# An antibody Fv against small ribosomal subunit protein bS6

The target is small ribosomal subunit protein bS6 from the Microgenomates group.

Target sequence: MNKYDLTMLVKSTEGVEDKMEKLVKALNGKAGRMVEMGKKQLAYPIKKLSEAHYLTWTLELESPSVVQLERKLTVDRDVIRHLLVRNK

Starting Fv, numbered sequentially along each chain: VH: QVQLVQSGAEVKKPGSSVKVSCKASGYTFILYATHWVRQAPGQGLEWIGVINLYFGILAYNQKFKGRATITADKSTSTAYMELSSLRSEDTAVYYCARGYSPGASLDAFFDVWGQGTLVTVSS VL: QIQLTQSPSSLSASVGDRVTITCSASSSISYLYWYQQKPGKAPKAWIYKASTLQSGVPSRFSGSGSGTDYTLTISSLQPEDFATYYCQQSSSYPPTFGGGTKVEIK

Here is the predicted structure of the unmutated complex.
């Protein structure tokens, strides 16, 4: 398994930690603790929002599972933006 | 070569404003958060705020909200911090710093720092 | 917001001495970071996530801790280690720094 840092921008934090844990487990990975940085003012509107929540995780995933995670996050309407970066 | 280069030292009168620039090179500017931190003479470090253009994130330490304005220009890879209504206690070296990783930058470690900009507020 | 208390605020030690610096958080944090700053210079990233040394940091440096209590140790102090060391957290916004520990050579 490799380590990854996931950053997500979401409208609401409700149920997000549980949803992410279930998704990562279904992909045979491990999710670290969700770190919530609080509601942030956006420098520009995104999907008509001026504020959103910034969330981070450290994840452990196999390479094929990363592709599946990216696909699921890209289509998730609750996820405004994400970035998944392999940890050095 | 990853680096942050800041504008030069400034001497300001109380009640005025200062705008410090921070030009990034050697990396994809919009993906990394740029933070602003200050250090008064002989004192410790104080976080001012952060901007990340990819995530559209802009946040301030509450102490500076209403006086500090952080902006960035994607086309020049330059971040700016403006502090208004200056007082003598705003005399400090102002640093910009890059968050360690795009995925972890806002909860993270500042791995690259600018050289610092001395702002002196007197008289 | 989370207060970080560093101890001692300053120390004098001889070359070759073992030096230990502590950082205590007012509540539990996930990640603690360390910076080295020499006079007239910007801080340098030194220790990542409590214990991982940055590239170029000598192996005589180590970091440990979890929860609220963290340490930075220099196993055999060298002349180039004279600096101020800051701990920092960003687990809870705003990011905060410890007050610093100034290390001086006797």
């Amino acid at each position: 398994m490799n380590k990854y840092d996931l950053t997500m921008l979401v409208k609401s934090t409700e149920g997000v930690e549980d949803k992410m844990e279930k998704l990562v487990k279904a992909l045979n990975g491990k999710a670290g603790r969700m770190v919530e940085m609080g509601k942030k003012q956006l420098a520009y509107p995104i999907k008509k929002l001026s504020e959103a929540h910034y969330l981070t995780w450290t994840l452990e995933l196999e390479s094929p599972s990363v592709v599946q995670l990216e696909r699921k996050l890209t289509v998730d309407r609750d996820v405004i933006r994400h970035l998944l970066v392999r940890n050095k | 070569q990853v680096q942050l280069v800041q504008s030069g030292a400034e001497v300001k009168k109380p009640g005025s404003s200062v705008k410090v620039s921070c030009k990034a090179s050697g990396y994809t500017f919009i993906l990394y958060a740029t933070h602003w931190v200050r250090q008064a003479p002989g004192q410790g470090l104080e976080w001012i705020g952060v901007i990340n253009l990819y995530f559209g994130i802009l946040a301030y330490n509450q102490k500076f909200k209403g006086r500090a304005t952080i902006t960035a220009d994607k086309s020049t890879s330059t971040a700016y911090m403006e502090l208004s209504s200056l007082r003598s206690e705003d005399t400090a070296v102002y640093y910009c710093a890059r968050g360690y990783s795009p995925g972890a930058s806002l909860d993270a470690f500042f791995d690259v720092w600018g050289q610092g900009t001395l702002v002196t507020v007197s008289s | 917001q989370i207060q970080l208390t560093q101890s001692p605020s300053s120390l004098s030690a001889s070359v070759g001495d073992r030096v230990t610096i502590t950082c205590s958080a007012s509540s539990s944090i996930s990640y603690l970071y360390w910076y080295q700053q020499k006079p007239g210079k910007a801080p340098k990233a030194w220790i990542y996530k409590a214990s991982t040394l940055q590239s170029g940091v000598p192996s005589r440096f180590s970091g440990s801790g979890s929860g609220t209590d963290y340490t930075l140790t220099i196993s055999s102090l060298q002349p180039e280690d004279f600096a101020t060391y800051y701990c920092q957290q960003s687990s809870s916004y705003p990011p905060t720094f410890g007050g610093g520990t100034k290390v001086e050579i006797k």

All structures and changes in binding described here are computed predictions, not measurements.

## The light chain and the heavy-chain loops

Does light Ser30 to Thr cost us anything in binding to the target?

Result: No cost; predicted binding holds. This CDR-L1 position makes no lasting contact with the target as either serine or threonine, so the extra methyl group seems to have nothing to engage. The starting design remains the running best.

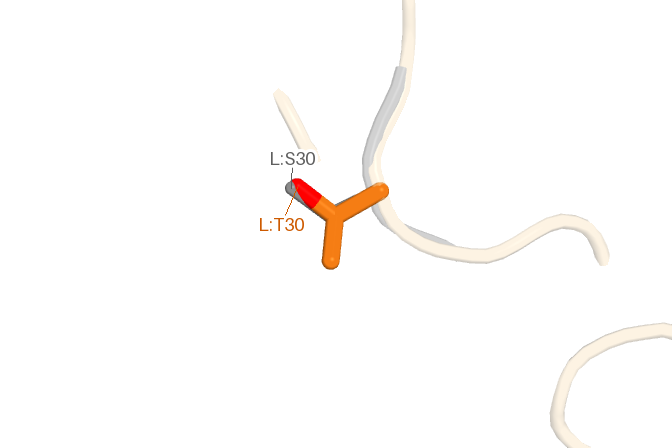
Light Ser30 to Thr, with the old side chain gray and the new one orange; target residues, blue in close-ups, are too distant to appear here. These views use one predicted model apiece and draw its polar contacts as dashes; the text follows the consensus of the predictions, so the two can differ.

Does heavy Gly103 to Trp, together with light Tyr48 to Asn, weaken the interaction?

Result: Yes, the predicted interaction is far weaker. Heavy Gly103, in CDR-H3, hydrogen bonds through its backbone to target Thr7, while light Tyr48 is a framework residue with no stable hold on the target. The mutant cannot be placed reliably. Tryptophan may crowd the interface, or losing the tyrosine may unsettle the Fv, but the two effects cannot be separated.

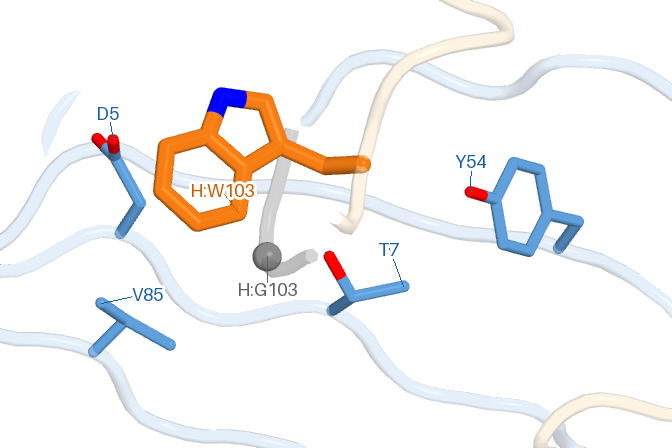
Heavy Gly103 to Trp, with target Asp5, Thr7, Tyr54 and Val85.

Does heavy Tyr54 to His make this binder stickier?

Result: No, it is predicted to be less sticky. This CDR-H2 tyrosine hydrogen bonds through its backbone to target Arg81 and through its side chain to the backbone of target His82. The mutant's binding geometry is uncertain, but the shorter histidine plausibly fails to reach as far as the tyrosine hydroxyl.

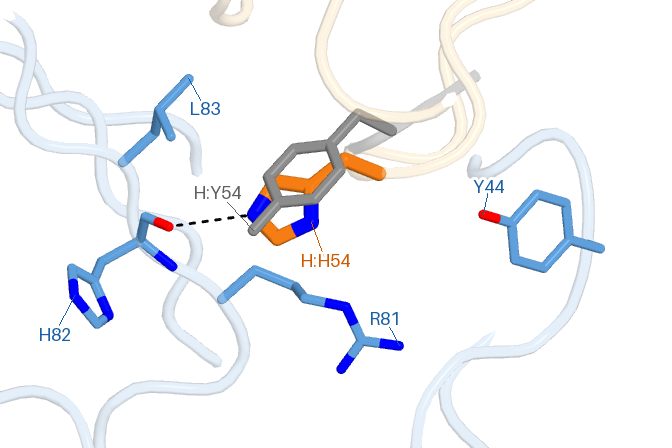
Heavy Tyr54 to His, with target Tyr44, Arg81, His82 and Leu83.

Would the mutant combining heavy Leu58 to Thr and heavy Pro102 to Val hurt the binder's grip?

Result: Yes, it is expected to weaken binding greatly. Heavy Leu58, in CDR-H2, rests against target Ala43, and heavy Pro102, in CDR-H3, grazes target Leu83 and Val85. No dependable arrangement emerges for the mutant. Threonine offers less nonpolar surface and valine lacks proline's backbone restraint, so either mutation could be responsible.

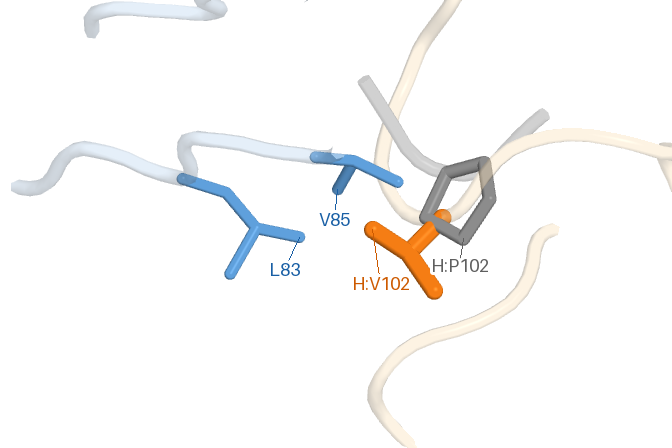
Heavy Pro102 to Val, with target Leu83 and Val85.

With heavy Tyr54 to Glu, is binding tightened or loosened?

Result: Greatly loosened, by the look of the prediction. A negative charge might seem a good partner for target Arg81, but the tyrosine's bond to that residue comes from its backbone. Glutamate gives up the ring and the hydroxyl that reaches target His82. That loss is a likely cause, although the mutant complex is too uncertain to show it.

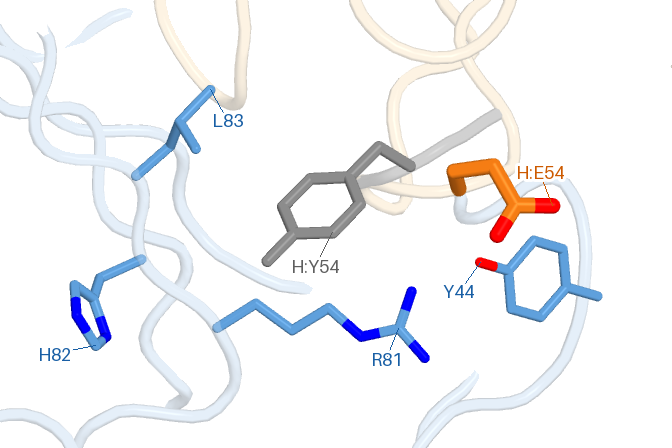
Heavy Tyr54 to Glu, overlaid on the earlier pose, with target Tyr44, Arg81, His82 and Leu83.

## Around target Met37 and Tyr54

Does heavy Leu106 to Phe, together with light Tyr93 to Leu, cost us any binding?

Result: No, it gains predicted binding. In CDR-H3, heavy Leu106 lies against target Met37, whereas phenylalanine also reaches target Lys40 and Tyr54. In CDR-L3, light position 93 gives up its packing on target Met37 and only brushes Lys40. The broader aromatic contact may outweigh that loss, though this mutant alone cannot assign the credit. Both mutations enter the running best.

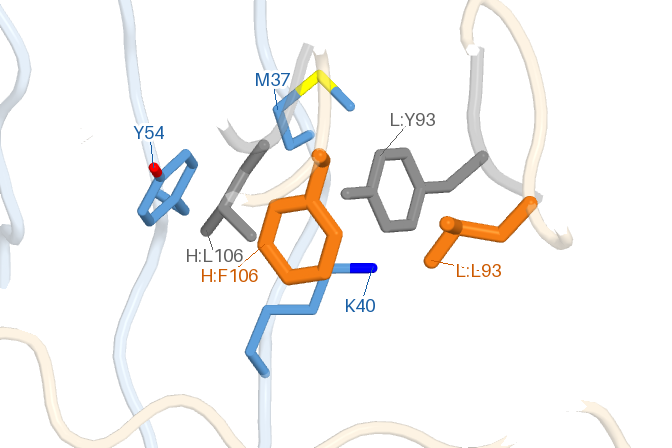
Heavy Leu106 to Phe and light Tyr93 to Leu, with target Met37, Lys40 and Tyr54.

Does heavy Phe55 to His weaken the interaction between binder and target?

Result: Yes, it weakens the computed interaction severely. This CDR-H2 phenylalanine nestles among target Thr7, Leu9, Tyr54, Arg81, His82 and Leu83, all on strands. Where the mutant would sit is unclear. Histidine keeps a ring, but a smaller, more polar one that probably suits this packed site poorly.

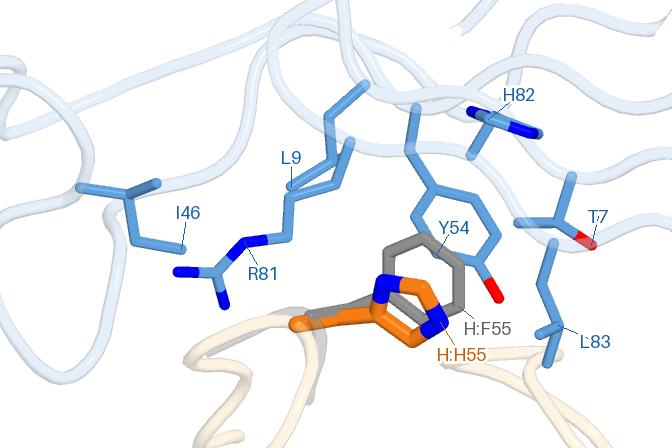
Heavy Phe55 to His, overlaid on the earlier pose, with target residues including Thr7, Leu9, Tyr54 and Leu83.

Does changing heavy Phe106 back to Leu make the binder stickier?

Result: No, less sticky in the prediction. Leucine touches target Val35 and Met37 but lets go of Lys40 and Tyr54, and heavy Phe55 loses its contact with target Leu9. Because light Leu93 stays in place, this mutant isolates a benefit of the phenylalanine, probably the reach of its flat ring. The running best keeps heavy Phe106.

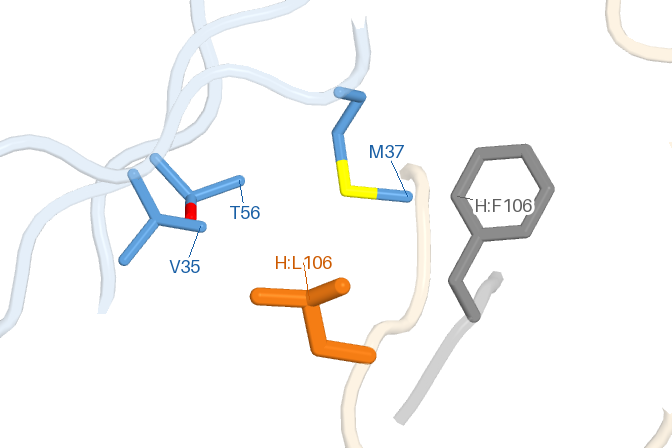
Heavy Phe106 to Leu, with the old binder overlaid on the new pose beside target Val35, Met37 and Thr56.

## CDR-H3 and its fellow loops

Would heavy Ser101 to Trp hurt the binder's grip on the target?

Result: Yes, it would weaken predicted binding. This CDR-H3 serine only skims target Val85, while tryptophan presses against Val85 and Asn87. The contacts do not explain the loss, and they show that touching more of the target need not improve a design.

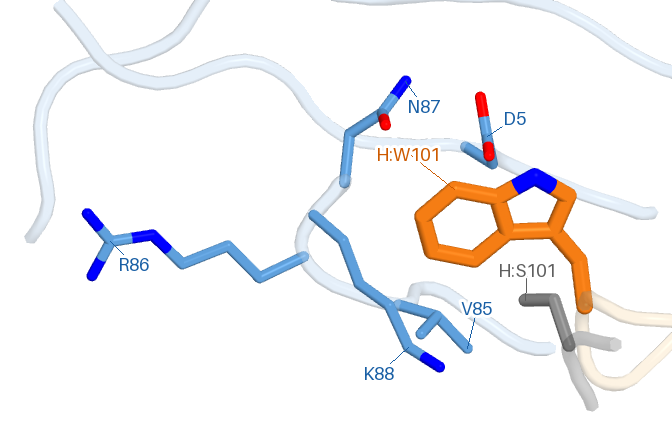
Heavy Ser101 to Trp, with target Asp5, Val85, Arg86, Asn87 and Lys88.

With heavy Tyr54 to Glu and heavy Gly103 to His, is binding tightened or loosened?

Result: Sharply loosened, as modelled. In the running best, heavy Tyr54 leans on target Arg81 and hydrogen bonds with Arg81 and His82, while heavy Gly103 lightly touches target Thr7 and Leu83. The mutant has no trustworthy placement. The glutamate was already very damaging alone, so it could account for this outcome without any harm from the histidine.

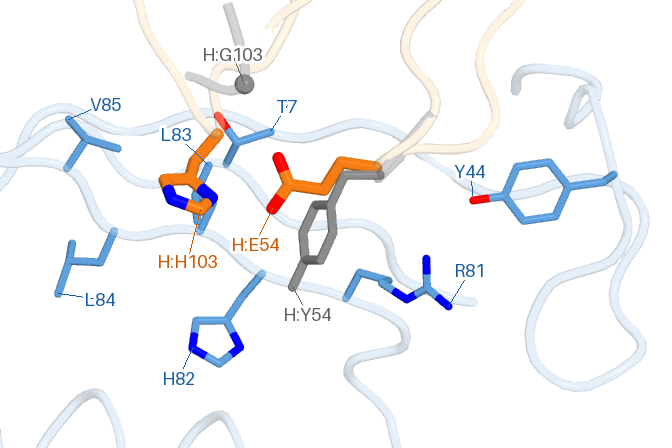
Heavy Tyr54 to Glu and heavy Gly103 to His, overlaid on the earlier pose, with target residues including Thr7, Arg81, His82 and Leu83.

Does heavy Gly103 to Asn cost us anything in binding?

Result: No cost; binding is expected to hold. Asparagine hydrogen bonds to the backbone of target Asp5 and Leu83 and lies against Leu83 and Val85, and heavy Pro102 settles onto target Leu83. The position can evidently take a side chain, but the price of burying a polar amide may offset the new contacts. The running best keeps glycine.

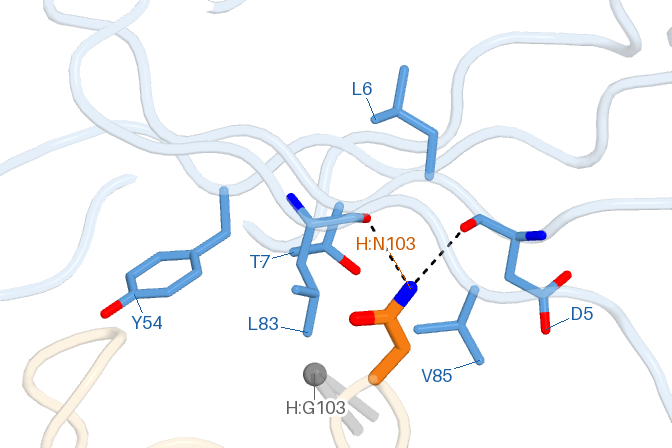
Heavy Gly103 to Asn, with target residues including Asp5, Thr7, Leu83 and Val85.

Does light Leu93 to Thr weaken the interaction?

Result: No, the predicted interaction is essentially unaffected. Leucine makes only glancing contact with target Lys40, and threonine makes none that persists, which suggests that this contact contributes little. Leucine stays in the running best.

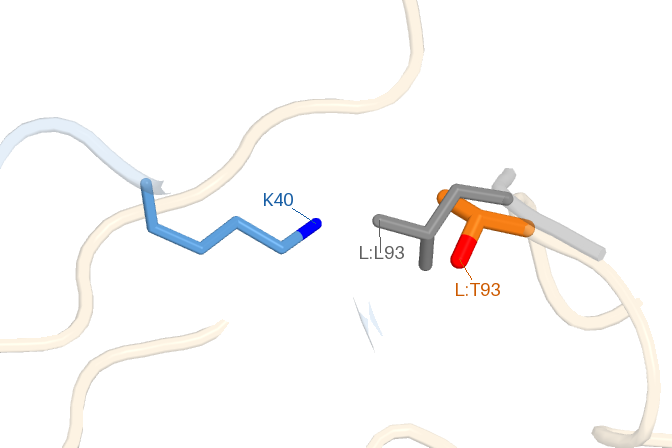
Light Leu93 to Thr, with target Lys40.

## Around target Ala43 and Thr7

Does heavy Gly56 to Ala make this binder stickier to the target?

Result: Yes, it is predicted to be stickier. This CDR-H2 glycine shares a backbone-to-backbone hydrogen bond with target Ala43. Alanine preserves that bond and adds packing against Leu42, Tyr44 and Ile46 in the same target loop. Its methyl group seems to fill a small hydrophobic space, and it may also steady the binder's backbone. The mutation joins the running best.

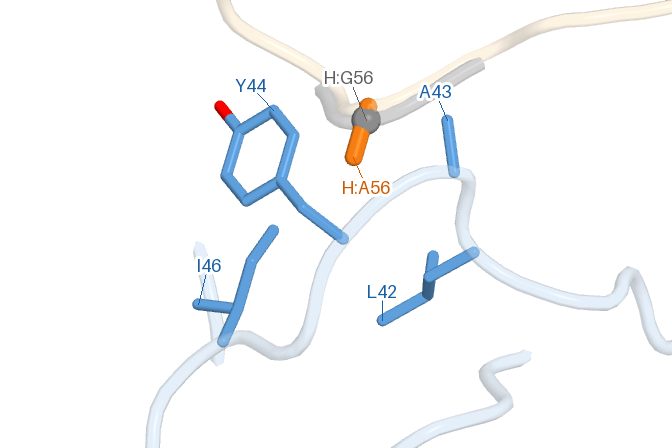
Heavy Gly56 to Ala, with target Leu42, Ala43, Tyr44 and Ile46.

Would the heavy Phe55 to Lys mutant hurt the binder's grip?

Result: Yes, computed binding falls steeply. The mutation removes the ring that sits among target Thr7, Leu9, Tyr54 and Arg81 through Leu83, and the resulting complex cannot be modelled with confidence. As with histidine, a polar replacement probably fails to reproduce the hydrophobic packing. A positive charge near target Arg81 may add to the penalty.

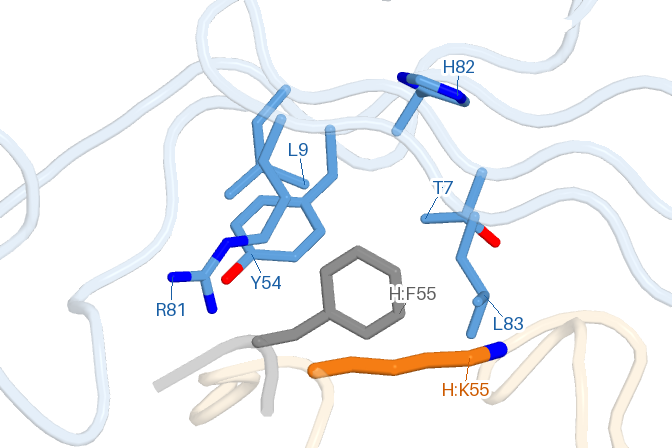
Heavy Phe55 to Lys, with target Thr7, Leu9, Tyr54, Arg81, His82 and Leu83.

With heavy Ser105 to Pro, is binding to the target tightened or loosened?

Result: Tightened, according to the prediction. This CDR-H3 serine has no consistent target contact, whereas proline rests on target Thr7. Heavy Ser101 gains a hydrogen bond to target Asp5, heavy Pro102 packs against target Leu83 and heavy Ala56 against target Ala43, although heavy Phe55 loses its packing with target Arg81. Proline may hold the loop in a shape that fits the target's strands. The mutation is carried forward.

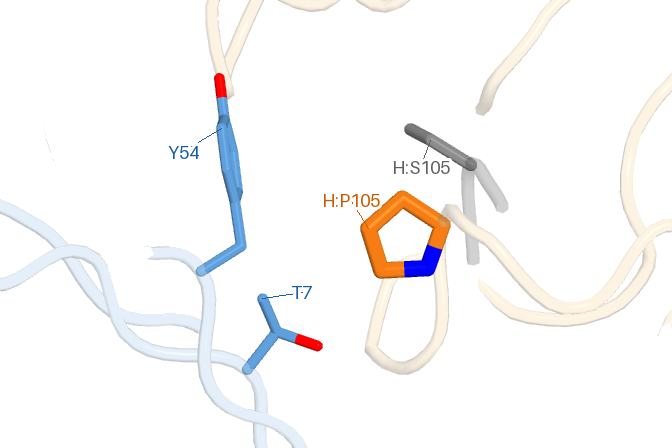
Heavy Ser105 to Pro, with target Thr7 and Tyr54.

## The whole interface

The best design overall carries heavy Gly56 to Ala, heavy Ser105 to Pro, heavy Leu106 to Phe and light Tyr93 to Leu. It is predicted to bind far better than the start, with a confidently modelled interface.

Its sequence: VH: QVQLVQSGAEVKKPGSSVKVSCKASGYTFILYATHWVRQAPGQGLEWIGVINLYFAILAYNQKFKGRATITADKSTSTAYMELSSLRSEDTAVYYCARGYSPGAPFDAFFDVWGQGTLVTVSS VL: QIQLTQSPSSLSASVGDRVTITCSASSSISYLYWYQQKPGKAPKAWIYKASTLQSGVPSRFSGSGSGTDYTLTISSLQPEDFATYYCQQSSSLPPTFGGGTKVEIK

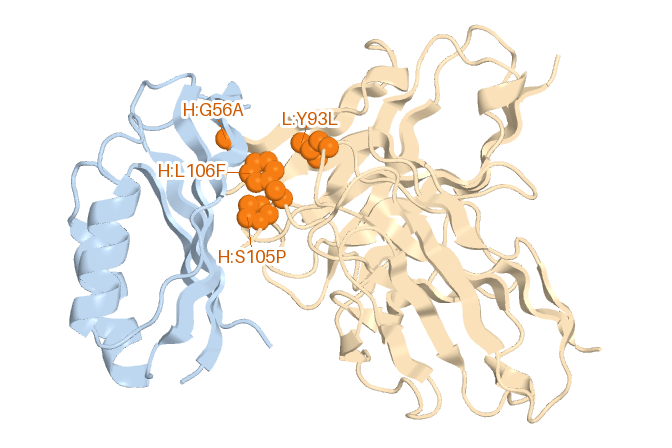
The final complex, with the target pale blue, the binder pale orange and the side chains that differ from the start as orange spheres.

The predictions favor an interface carried by CDR-H2 and CDR-H3. In CDR-H2, they prefer tyrosine at heavy 54 to bond with the backbone of target His82, and a nonpolar aromatic ring at heavy 55 among target Thr7, Tyr54, His82 and Leu83. At heavy 56, alanine adds a small hydrophobic contact while keeping the backbone bond to target Ala43.

In CDR-H3, they favor proline at heavy 105 against target Thr7, and phenylalanine at heavy 106 across target Met37, Lys40 and Tyr54. Heavy 103 accepts glycine or asparagine, and light 30 and 93 both tolerate threonine.

They argue against histidine or glutamate at heavy 54, histidine or lysine at heavy 55, and tryptophan in place of the small serine at heavy 101. Large rings at heavy 103, threonine at heavy 58, valine at heavy 102 and asparagine at light 48 also call for caution, though each fares badly in a double mutant and is untested alone.